Researcher: The target is a bacterial SCP orthologue domain-containing protein from Actinomycetes: MSAGIGAPSSVLMPQRGTAAYDRSMPPRRRTDPADGRAALARWQDGADDRATRATAVRFTLEELADVAPGRSVEVRVPPDGAVQAVEGPRHTRGTPPNVVETDPQTWLALAAGELTWDEARAGGRLRASGDRADISHLLPLQAARRR

The starting binder is a nanobody, numbered sequentially along its chain: QVQLQESGGGLVQAGGSLRLSCAASERLPSNFVTGWFRQGPGKEREFAAAITRSLGDTYYADSVKGRFTISRDNDKNTVYLQMNSLKPDDTAVYYCAAAESRSYSSVPPESEYAYWGQGTQVTVSS

Predicted structure:
Amino acid sequence: MSAGIGAPSSVLMPQRGTAAYDRSMPPRRRTDPADGRAALARWQDGADDRATRATAVRFTLEELADVAPGRSVEVRVPPDGAVQAVEGPRHTRGTPPNVVETDPQTWLALAAGELTWDEARAGGRLRASGDRADISHLLPLQAARRR
Amino acid sequence: QVQLQESGGGLVQAGGSLRLSCAASERLPSNFVTGWFRQGPGKEREFAAAITRSLGDTYYADSVKGRFTISRDNDKNTVYLQMNSLKPDDTAVYYCAAAESRSYSSVPPESEYAYWGQGTQVTVSS
Repeated sequence: MSAGIGAPSSVLMPQRGTAAYDRSMPPRRRTDPADGRAALARWQDGADDRATRATAVRFTLEELADVAPGRSVEVRVPPDGAVQAVEGPRHTRGTPPNVVETDPQTWLALAAGELTWDEARAGGRLRASGDRADISHLLPLQAARRR
Repeated sequence: QVQLQESGGGLVQAGGSLRLSCAASERLPSNFVTGWFRQGPGKEREFAAAITRSLGDTYYADSVKGRFTISRDNDKNTVYLQMNSLKPDDTAVYYCAAAESRSYSSVPPESEYAYWGQGTQVTVSS
């Protein structure tokens, strides 16, 4: 039944006069947090079905955007989702955009702390392009800590 | 209580092949590694190969690189060791073992493996 909800973009909050700085509100969540936490827990317990993976990916991307709201970095995890995150200067013309791209299993491993940023880059599992694309300081996510 | 059960051992001539299986009684968590250790006659037990559950990354001892291939089937909770170009020095009891991984860049040391199978004998003749 919830599939009828459109994909509304987030509403930008007014800036407080910081001209070069974008503090955009995070995108509206599409994942019920209880469902997201449950999917992430199942994935950590070894489930690897596509629905669990996709829900866990969307949830953790939404958690990243909540922890570090902004539009300076795009984090892409095809096919399961993407968000913009991280406070900082907006992309300007003449500079490369800040993009992190990886696959769902690698993203979940990074979020959960099973894999470090440096390990993922060295192994060719993660591509980070742009001067400010390194988000390693935000990983692992608190929401993905094992109990 | 995860139980590990090896199968596929036996007698084979040098140059031959065998495939070992290790079945886990239940799913292992995403951050686990499963691997094979072996103990030849009169030798210390040594690491042979391992694979991570989530990402499927593989690790091999130098003595088996290029000849052994580890793989996994998470749907069956099973890890396989394909052993090709077998040599008499490969004669050993092969143990399946599983541990929580602490690092992507290396396998856990033997003392950190929490689950062990009972072993399966591989004998390579002549």

Where does it sit?

Modeller: CDR1 lies against the target's Trp43 to Ala47, where a helix gives way to a loop, and reaches Glu114 and Arg146. CDR2 meets the target's Gly46, Gln105, Leu115 and Arg125, while CDR3 meets Leu115 and Glu119. Every structure and outcome here is a prediction, with no experiment behind it.

Researcher: In CDR1, Pro29 only grazes the target's Gln44, Asp45, Gly46 and Arg146. Is P29Y an upgrade?

Modeller: No, a large predicted downgrade, with no reliable placement on the target. Proline may hold the loop in shape, or an aromatic ring may not fit here.

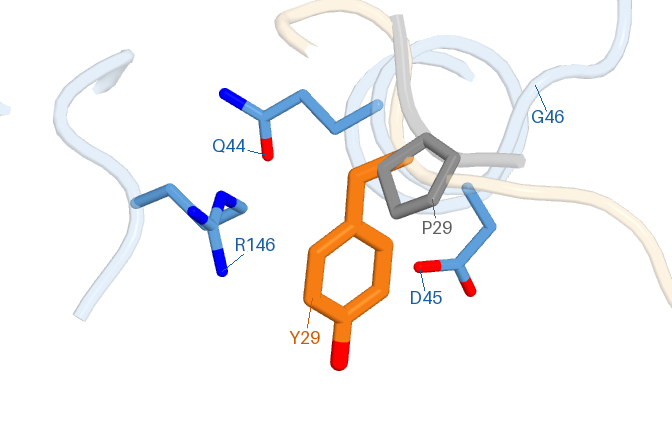
P29Y near the target's Gln44, Asp45, Gly46 and Arg146, with the old side chain gray, the new one orange and target residues blue. These views use one predicted model apiece and draw its polar contacts as dashes; some don't hold up in repeat predictions, and the text doesn't count them.

Researcher: Tyr104 in CDR3 rests on the target's Leu115, and its backbone hydrogen-bonds to Glu119. How would you tag Y104V: better, worse or tie?

Modeller: A predicted tie, so it isn't kept. Valine lies against the target's Glu114 and Leu115, without the backbone bond. A smaller nonpolar side chain apparently covers this patch adequately.

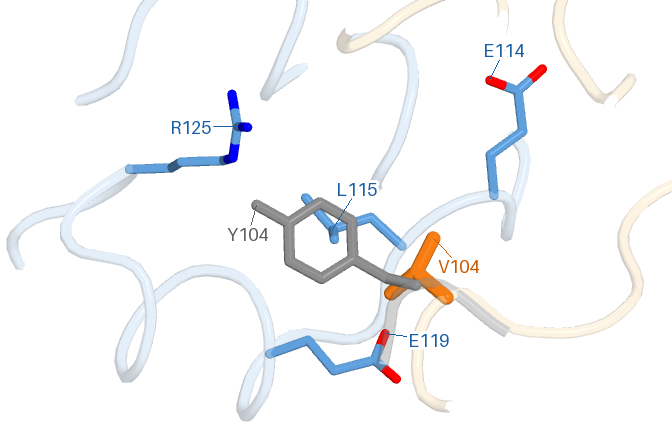
Y104V with the target's Glu114, Leu115, Glu119 and Arg125.

Researcher: Take those same two binder residues, the lightly touching Pro29 and Tyr104 on the target's Leu115. Does P29F with Y104F reduce the hold?

Modeller: Yes, the predicted hold is greatly reduced, and no convincing complex emerges. The pair can't separate the effects, though the earlier tyrosine result makes position 29 the suspect.

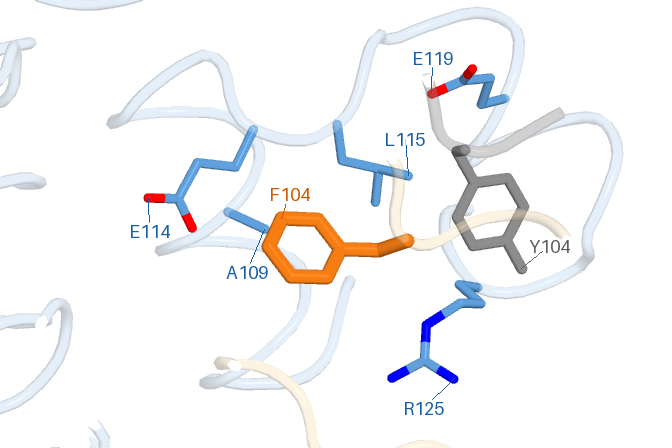
Y104F, one of the paired mutations, near the target's Glu114, Leu115 and Glu119.

Researcher: Arg27 in CDR1 lies against the target's Gly46 and Ala47. Leu55 in CDR2 nestles among its Gln105, Leu115 and Arg125. Should I prioritize R27T with L55F?

Modeller: No, predicted binding falls sharply, and the binder's position becomes uncertain. Shortening one side chain or enlarging the other could be responsible; this variant alone can't say which.

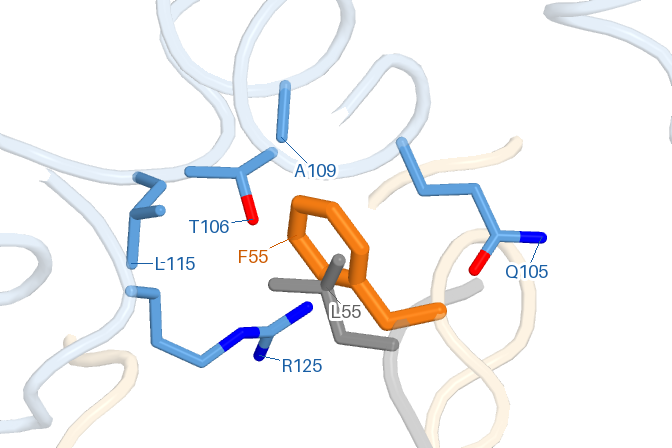
L55F, one of the paired mutations, among the target's Gln105, Ala109, Leu115 and Arg125.

Researcher: Ser30 in CDR1 touches the target's Trp43 and Gln44, shares a backbone hydrogen bond with Gln44, and hydrogen-bonds to Glu114 and Arg146. Is S30H an upgrade?

Modeller: No, a predicted downgrade. Histidine touches the target's Trp43 and Gly46 and hydrogen-bonds to Asp48 and the Ala47 backbone. The binder's Arg27 gains a bond to the Gly46 backbone, its Pro29 meets Asp45, and its Arg53 forms a salt bridge with Asp48. But serine's original bonds are gone, and the replacements apparently don't compensate.

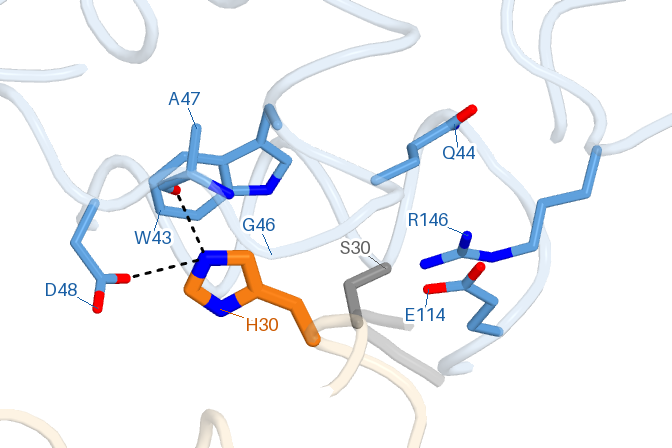
S30H with the target's Trp43, Gln44, Gly46, Ala47, Asp48, Glu114 and Arg146.

Researcher: And S30W, replacing that same hydrogen-bonded serine: better, worse or tie?

Modeller: Much worse, by prediction. The binder adopts a different pose, with tryptophan against the target's Arg29 to Pro33. Together with histidine, this suggests the original spot suits a small polar residue and has little room for a ring.

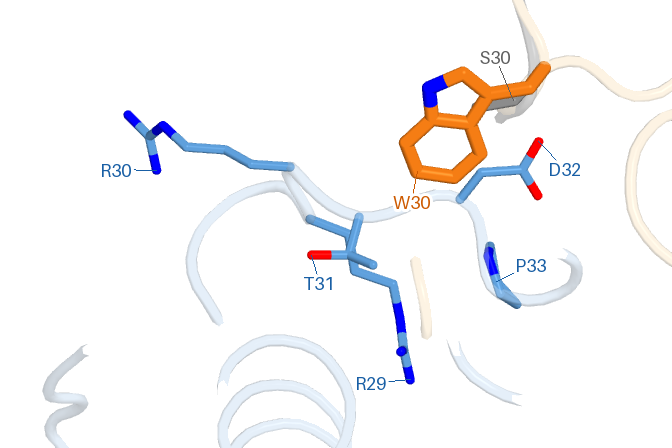
S30W with the target's Arg29 to Pro33, the two binders superposed.

Researcher: Asp57 in CDR2 forms a salt bridge with the target's Arg125. Does D57I weaken the hold?

Modeller: No, the predicted hold becomes firmer, and this is now the working design. Isoleucine rests against that same arginine. Arginine has a hydrocarbon stretch beneath its charged tip, and nonpolar contact there may be worth more than a salt bridge that competes with water.

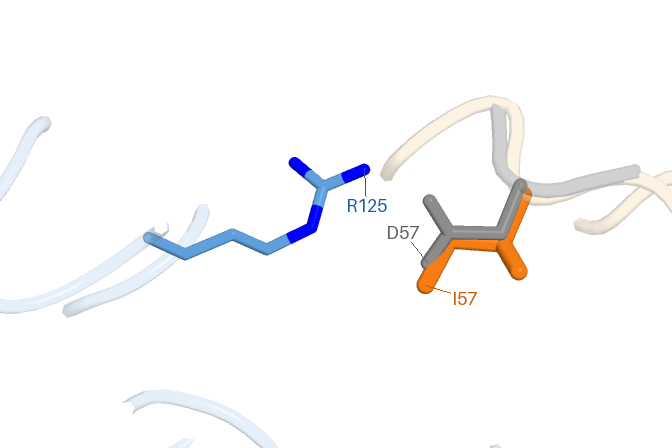
D57I beside the target's Arg125.

Researcher: Should I prioritize R27T alone, replacing the arginine that lies along the target's Gly46 and Ala47?

Modeller: No particular reason; predicted binding is about unchanged, so Arg27 stays. Threonine keeps contact with the target's Gly46 and loses Ala47. The long, charged side chain seems dispensable, which points toward L55F in the earlier pair.

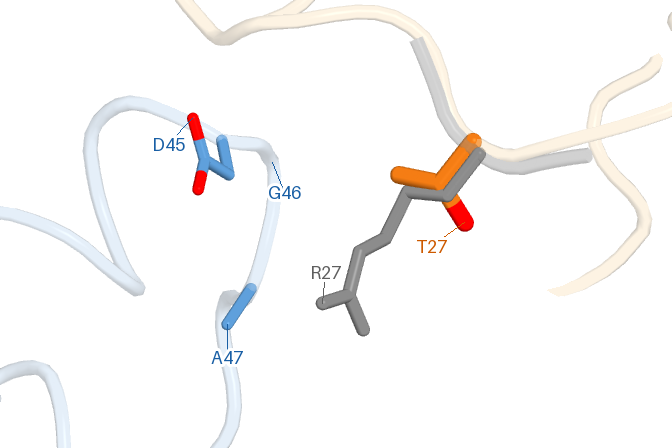
R27T beside the target's Asp45, Gly46 and Ala47.

Researcher: Phe32 in CDR1 has no consistent target contact, and Ser54 in CDR2 just brushes the target's Trp43 and Gln105. Is F32W with S54A an upgrade?

Modeller: Yes, a predicted upgrade, and both join D57I in the working design. Trp32 still makes no consistent contact, and Ala54 brushes the same two residues, so the contacts don't explain the gain. Loop support or the loss of a hydroxyl near the target's Trp43 might help, but neither mutation can be credited individually.

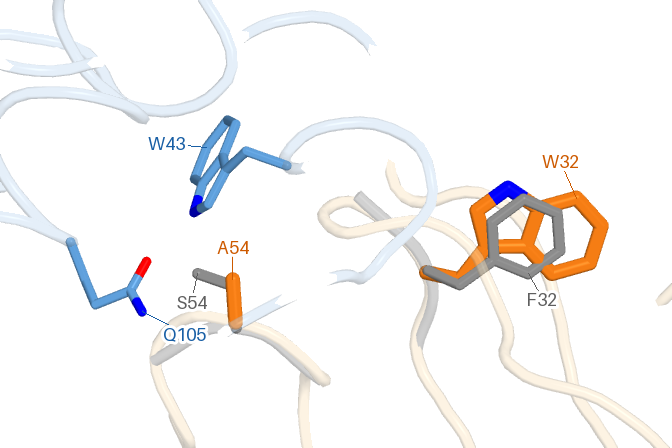
S54A and F32W, with the target's Trp43 and Gln105.

Researcher: Pro29 still skims the target's Gln44 to Gly46 and Arg146. Its CDR1 neighbour Asn31 touches Glu114 and hydrogen-bonds to Arg146. Which tag does P29W with N31Q get?

Modeller: Far worse in the prediction, with no dependable pose. Every aromatic replacement of Pro29 has now come with this result, consistent with a loop that needs proline or lacks space. Glutamine's own effect remains unknown.

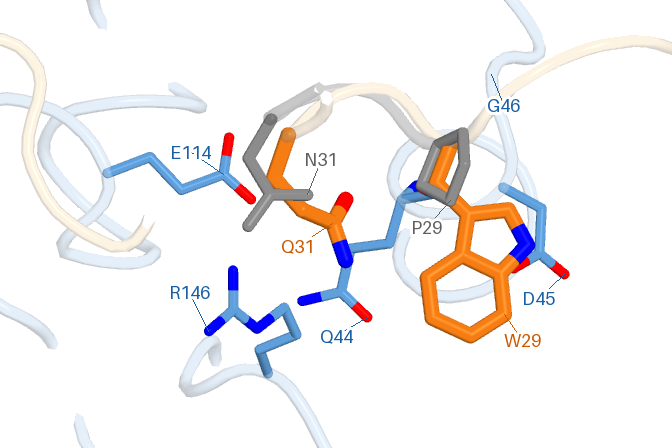
P29W and N31Q near the target's Gln44, Asp45, Gly46, Glu114 and Arg146.

Researcher: Does N31Y alone reduce the hold, replacing that asparagine beside the target's Glu114 and Arg146?

Modeller: Yes, the predicted hold drops greatly. Tyrosine touches both residues but loses the hydrogen bond, while the binder's Glu100 gains a salt bridge to Arg146. The binder's Ser30 loses its packing on Gln44 and its bond to Arg146, and its Arg27 loses a bond to the Asp45 backbone. The larger side chain probably unsettles neighbouring CDR1 contacts.

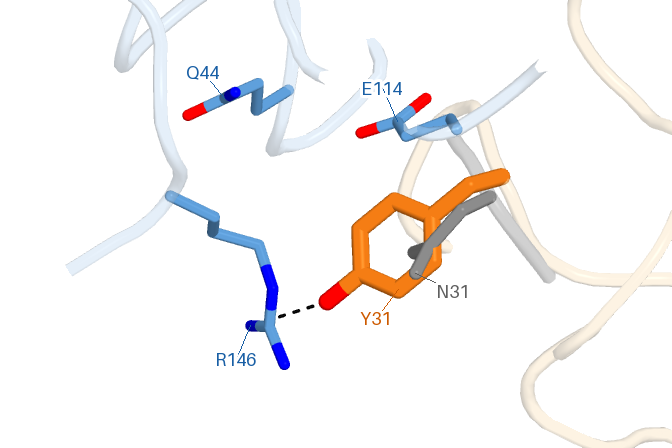
N31Y with the target's Gln44, Glu114 and Arg146.

Researcher: Leu55 now sits against the target's Gln105 and Leu115, with its backbone hydrogen-bonded to Arg125. Should I prioritize L55F by itself?

Modeller: No, predicted binding falls steeply, leaving no credible pose. This mutation could therefore account for the earlier result with R27T. Both leucine and phenylalanine are hydrophobic, so shape is the likely issue: a broad, rigid ring may not fit where the branched chain does.

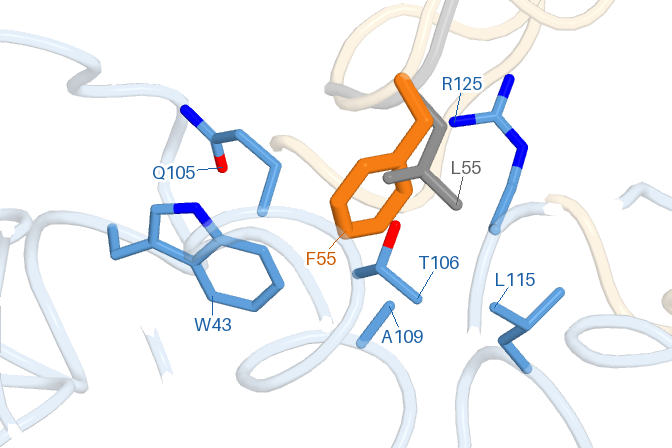
L55F among the target's Gln105, Ala109, Leu115 and Arg125, the two binders superposed.

Researcher: Arg53 in CDR2 lies against the target's Gly46 and hydrogen-bonds to its backbone. Is R53D an upgrade?

Modeller: No, a major predicted downgrade, and the binder has no well-defined placement. Aspartate is short and can't donate a hydrogen bond to a backbone carbonyl. It also brings negative charge toward the target's Asp45 and Asp48, which may repel it.

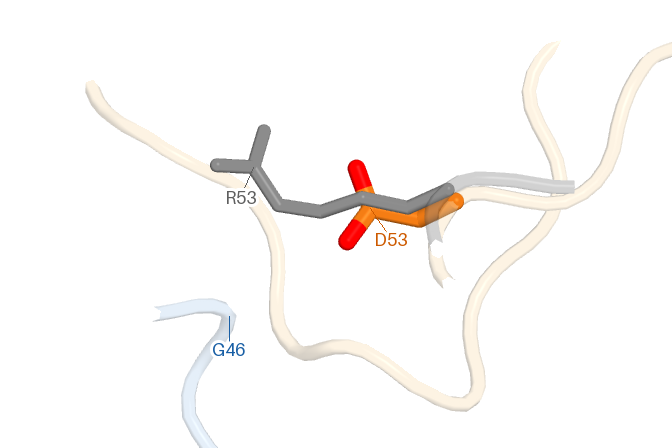
R53D near the target's Gly46, the two binders superposed.

Researcher: Tyr104 now touches the target's Glu114 and Leu115, with its backbone bonded to Glu119. Better, worse or tie for Y104F alone?

Modeller: A predicted tie, so tyrosine stays. Phenylalanine preserves all those contacts, suggesting the hydroxyl adds little. That strengthens the case against P29F in the earlier pair.

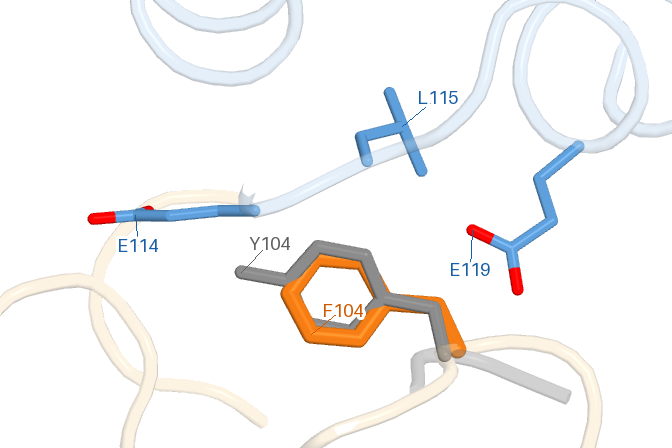
Y104F with the target's Glu114, Leu115 and Glu119.

Researcher: Does R53S loosen the hold, replacing the arginine bonded to the target's Gly46 backbone?

Modeller: Yes, the predicted hold is reduced, though less than with aspartate. Serine makes no lasting target contact. The binder's Arg27 shifts from the target's Asp45 and Ala47 to a bond with the Gly46 backbone and a salt bridge with Asp48. Losing Arg53's reach seems costly in itself, and negative charge probably adds to the cost.

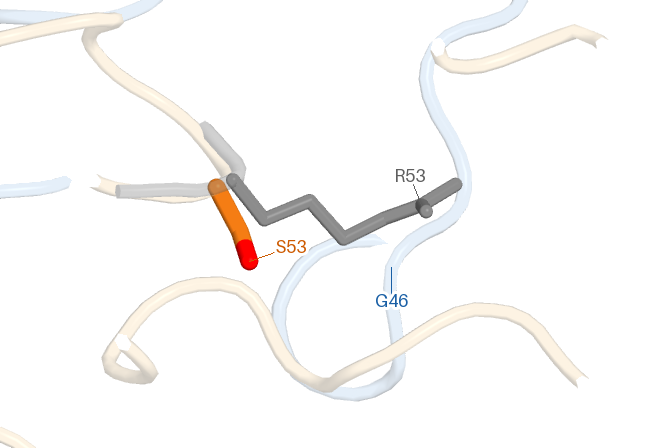
R53S near the target's Gly46.

Researcher: Ser101 in CDR3 has no regular contact with the target. Should I prioritize S101L?

Modeller: Yes, predicted binding rises, and it enters the working design. Leucine has no regular target contact either. Elsewhere, the binder's Ala54 settles against the target's Trp43, and its Ser30 loses the bond to Arg146. The effect may be indirect, through packing between the binder's loops, but the contacts don't establish that.

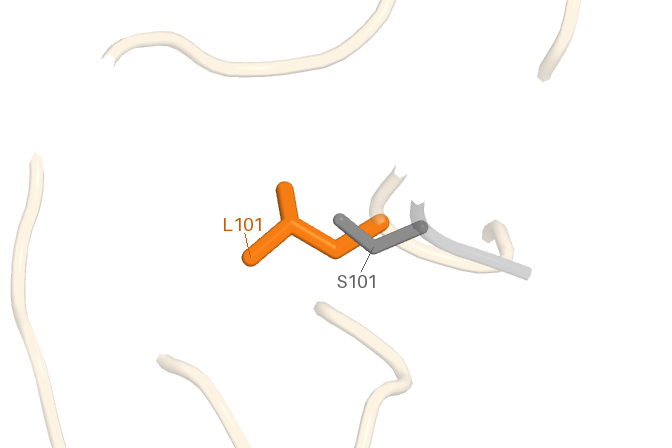
S101L, with no target residue close enough to be drawn.

Researcher: Which design comes out best overall?

Modeller: The one carrying F32W, S54A, D57I and S101L. It is predicted to be far better than the start, with a confidently modelled interface: QVQLQESGGGLVQAGGSLRLSCAASERLPSNWVTGWFRQGPGKEREFAAAITRALGITYYADSVKGRFTISRDNDKNTVYLQMNSLKPDDTAVYYCAAAELRSYSSVPPESEYAYWGQGTQVTVSS

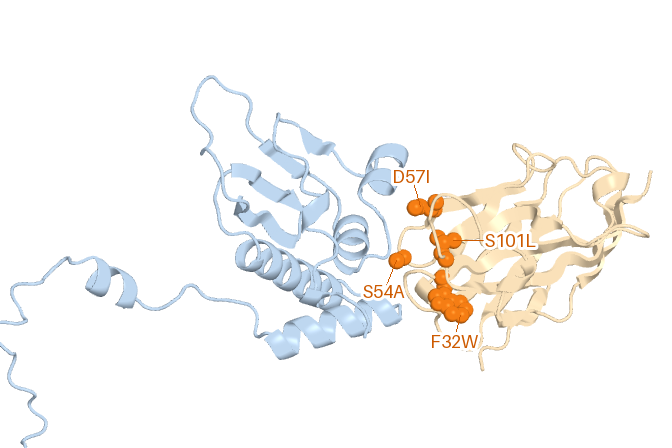
The final complex, with the target pale blue, the binder pale orange and the side chains that differ from the start as orange spheres.

Researcher: So what does this target want from a binder?

Modeller: The predictions favor a compact CDR1: proline at 29, a small polar serine at 30 bonding to the target's Gln44 and Glu114, and asparagine at 31 against Glu114. In CDR2 they favor a long hydrogen-bond donor, Arg53, reaching the target's Gly46 backbone, Leu55 fitted among Gln105, Ala109 and Leu115, and nonpolar Ile57 against Arg125.

In CDR3, Ser103 and the backbone of residue 104 bond to the target's Glu119. Tyrosine, phenylalanine and valine at 104 all cover its Leu115 about equally well, and position 27 accepts threonine as well as arginine. The predictions also favor Trp32 with Ala54, as a pair, and Leu101, although only Ala54 among them rests on the target.

They argue against aromatic rings at binder positions 29, 30, 31 and 55, and against a short side chain at 53, especially an acidic one.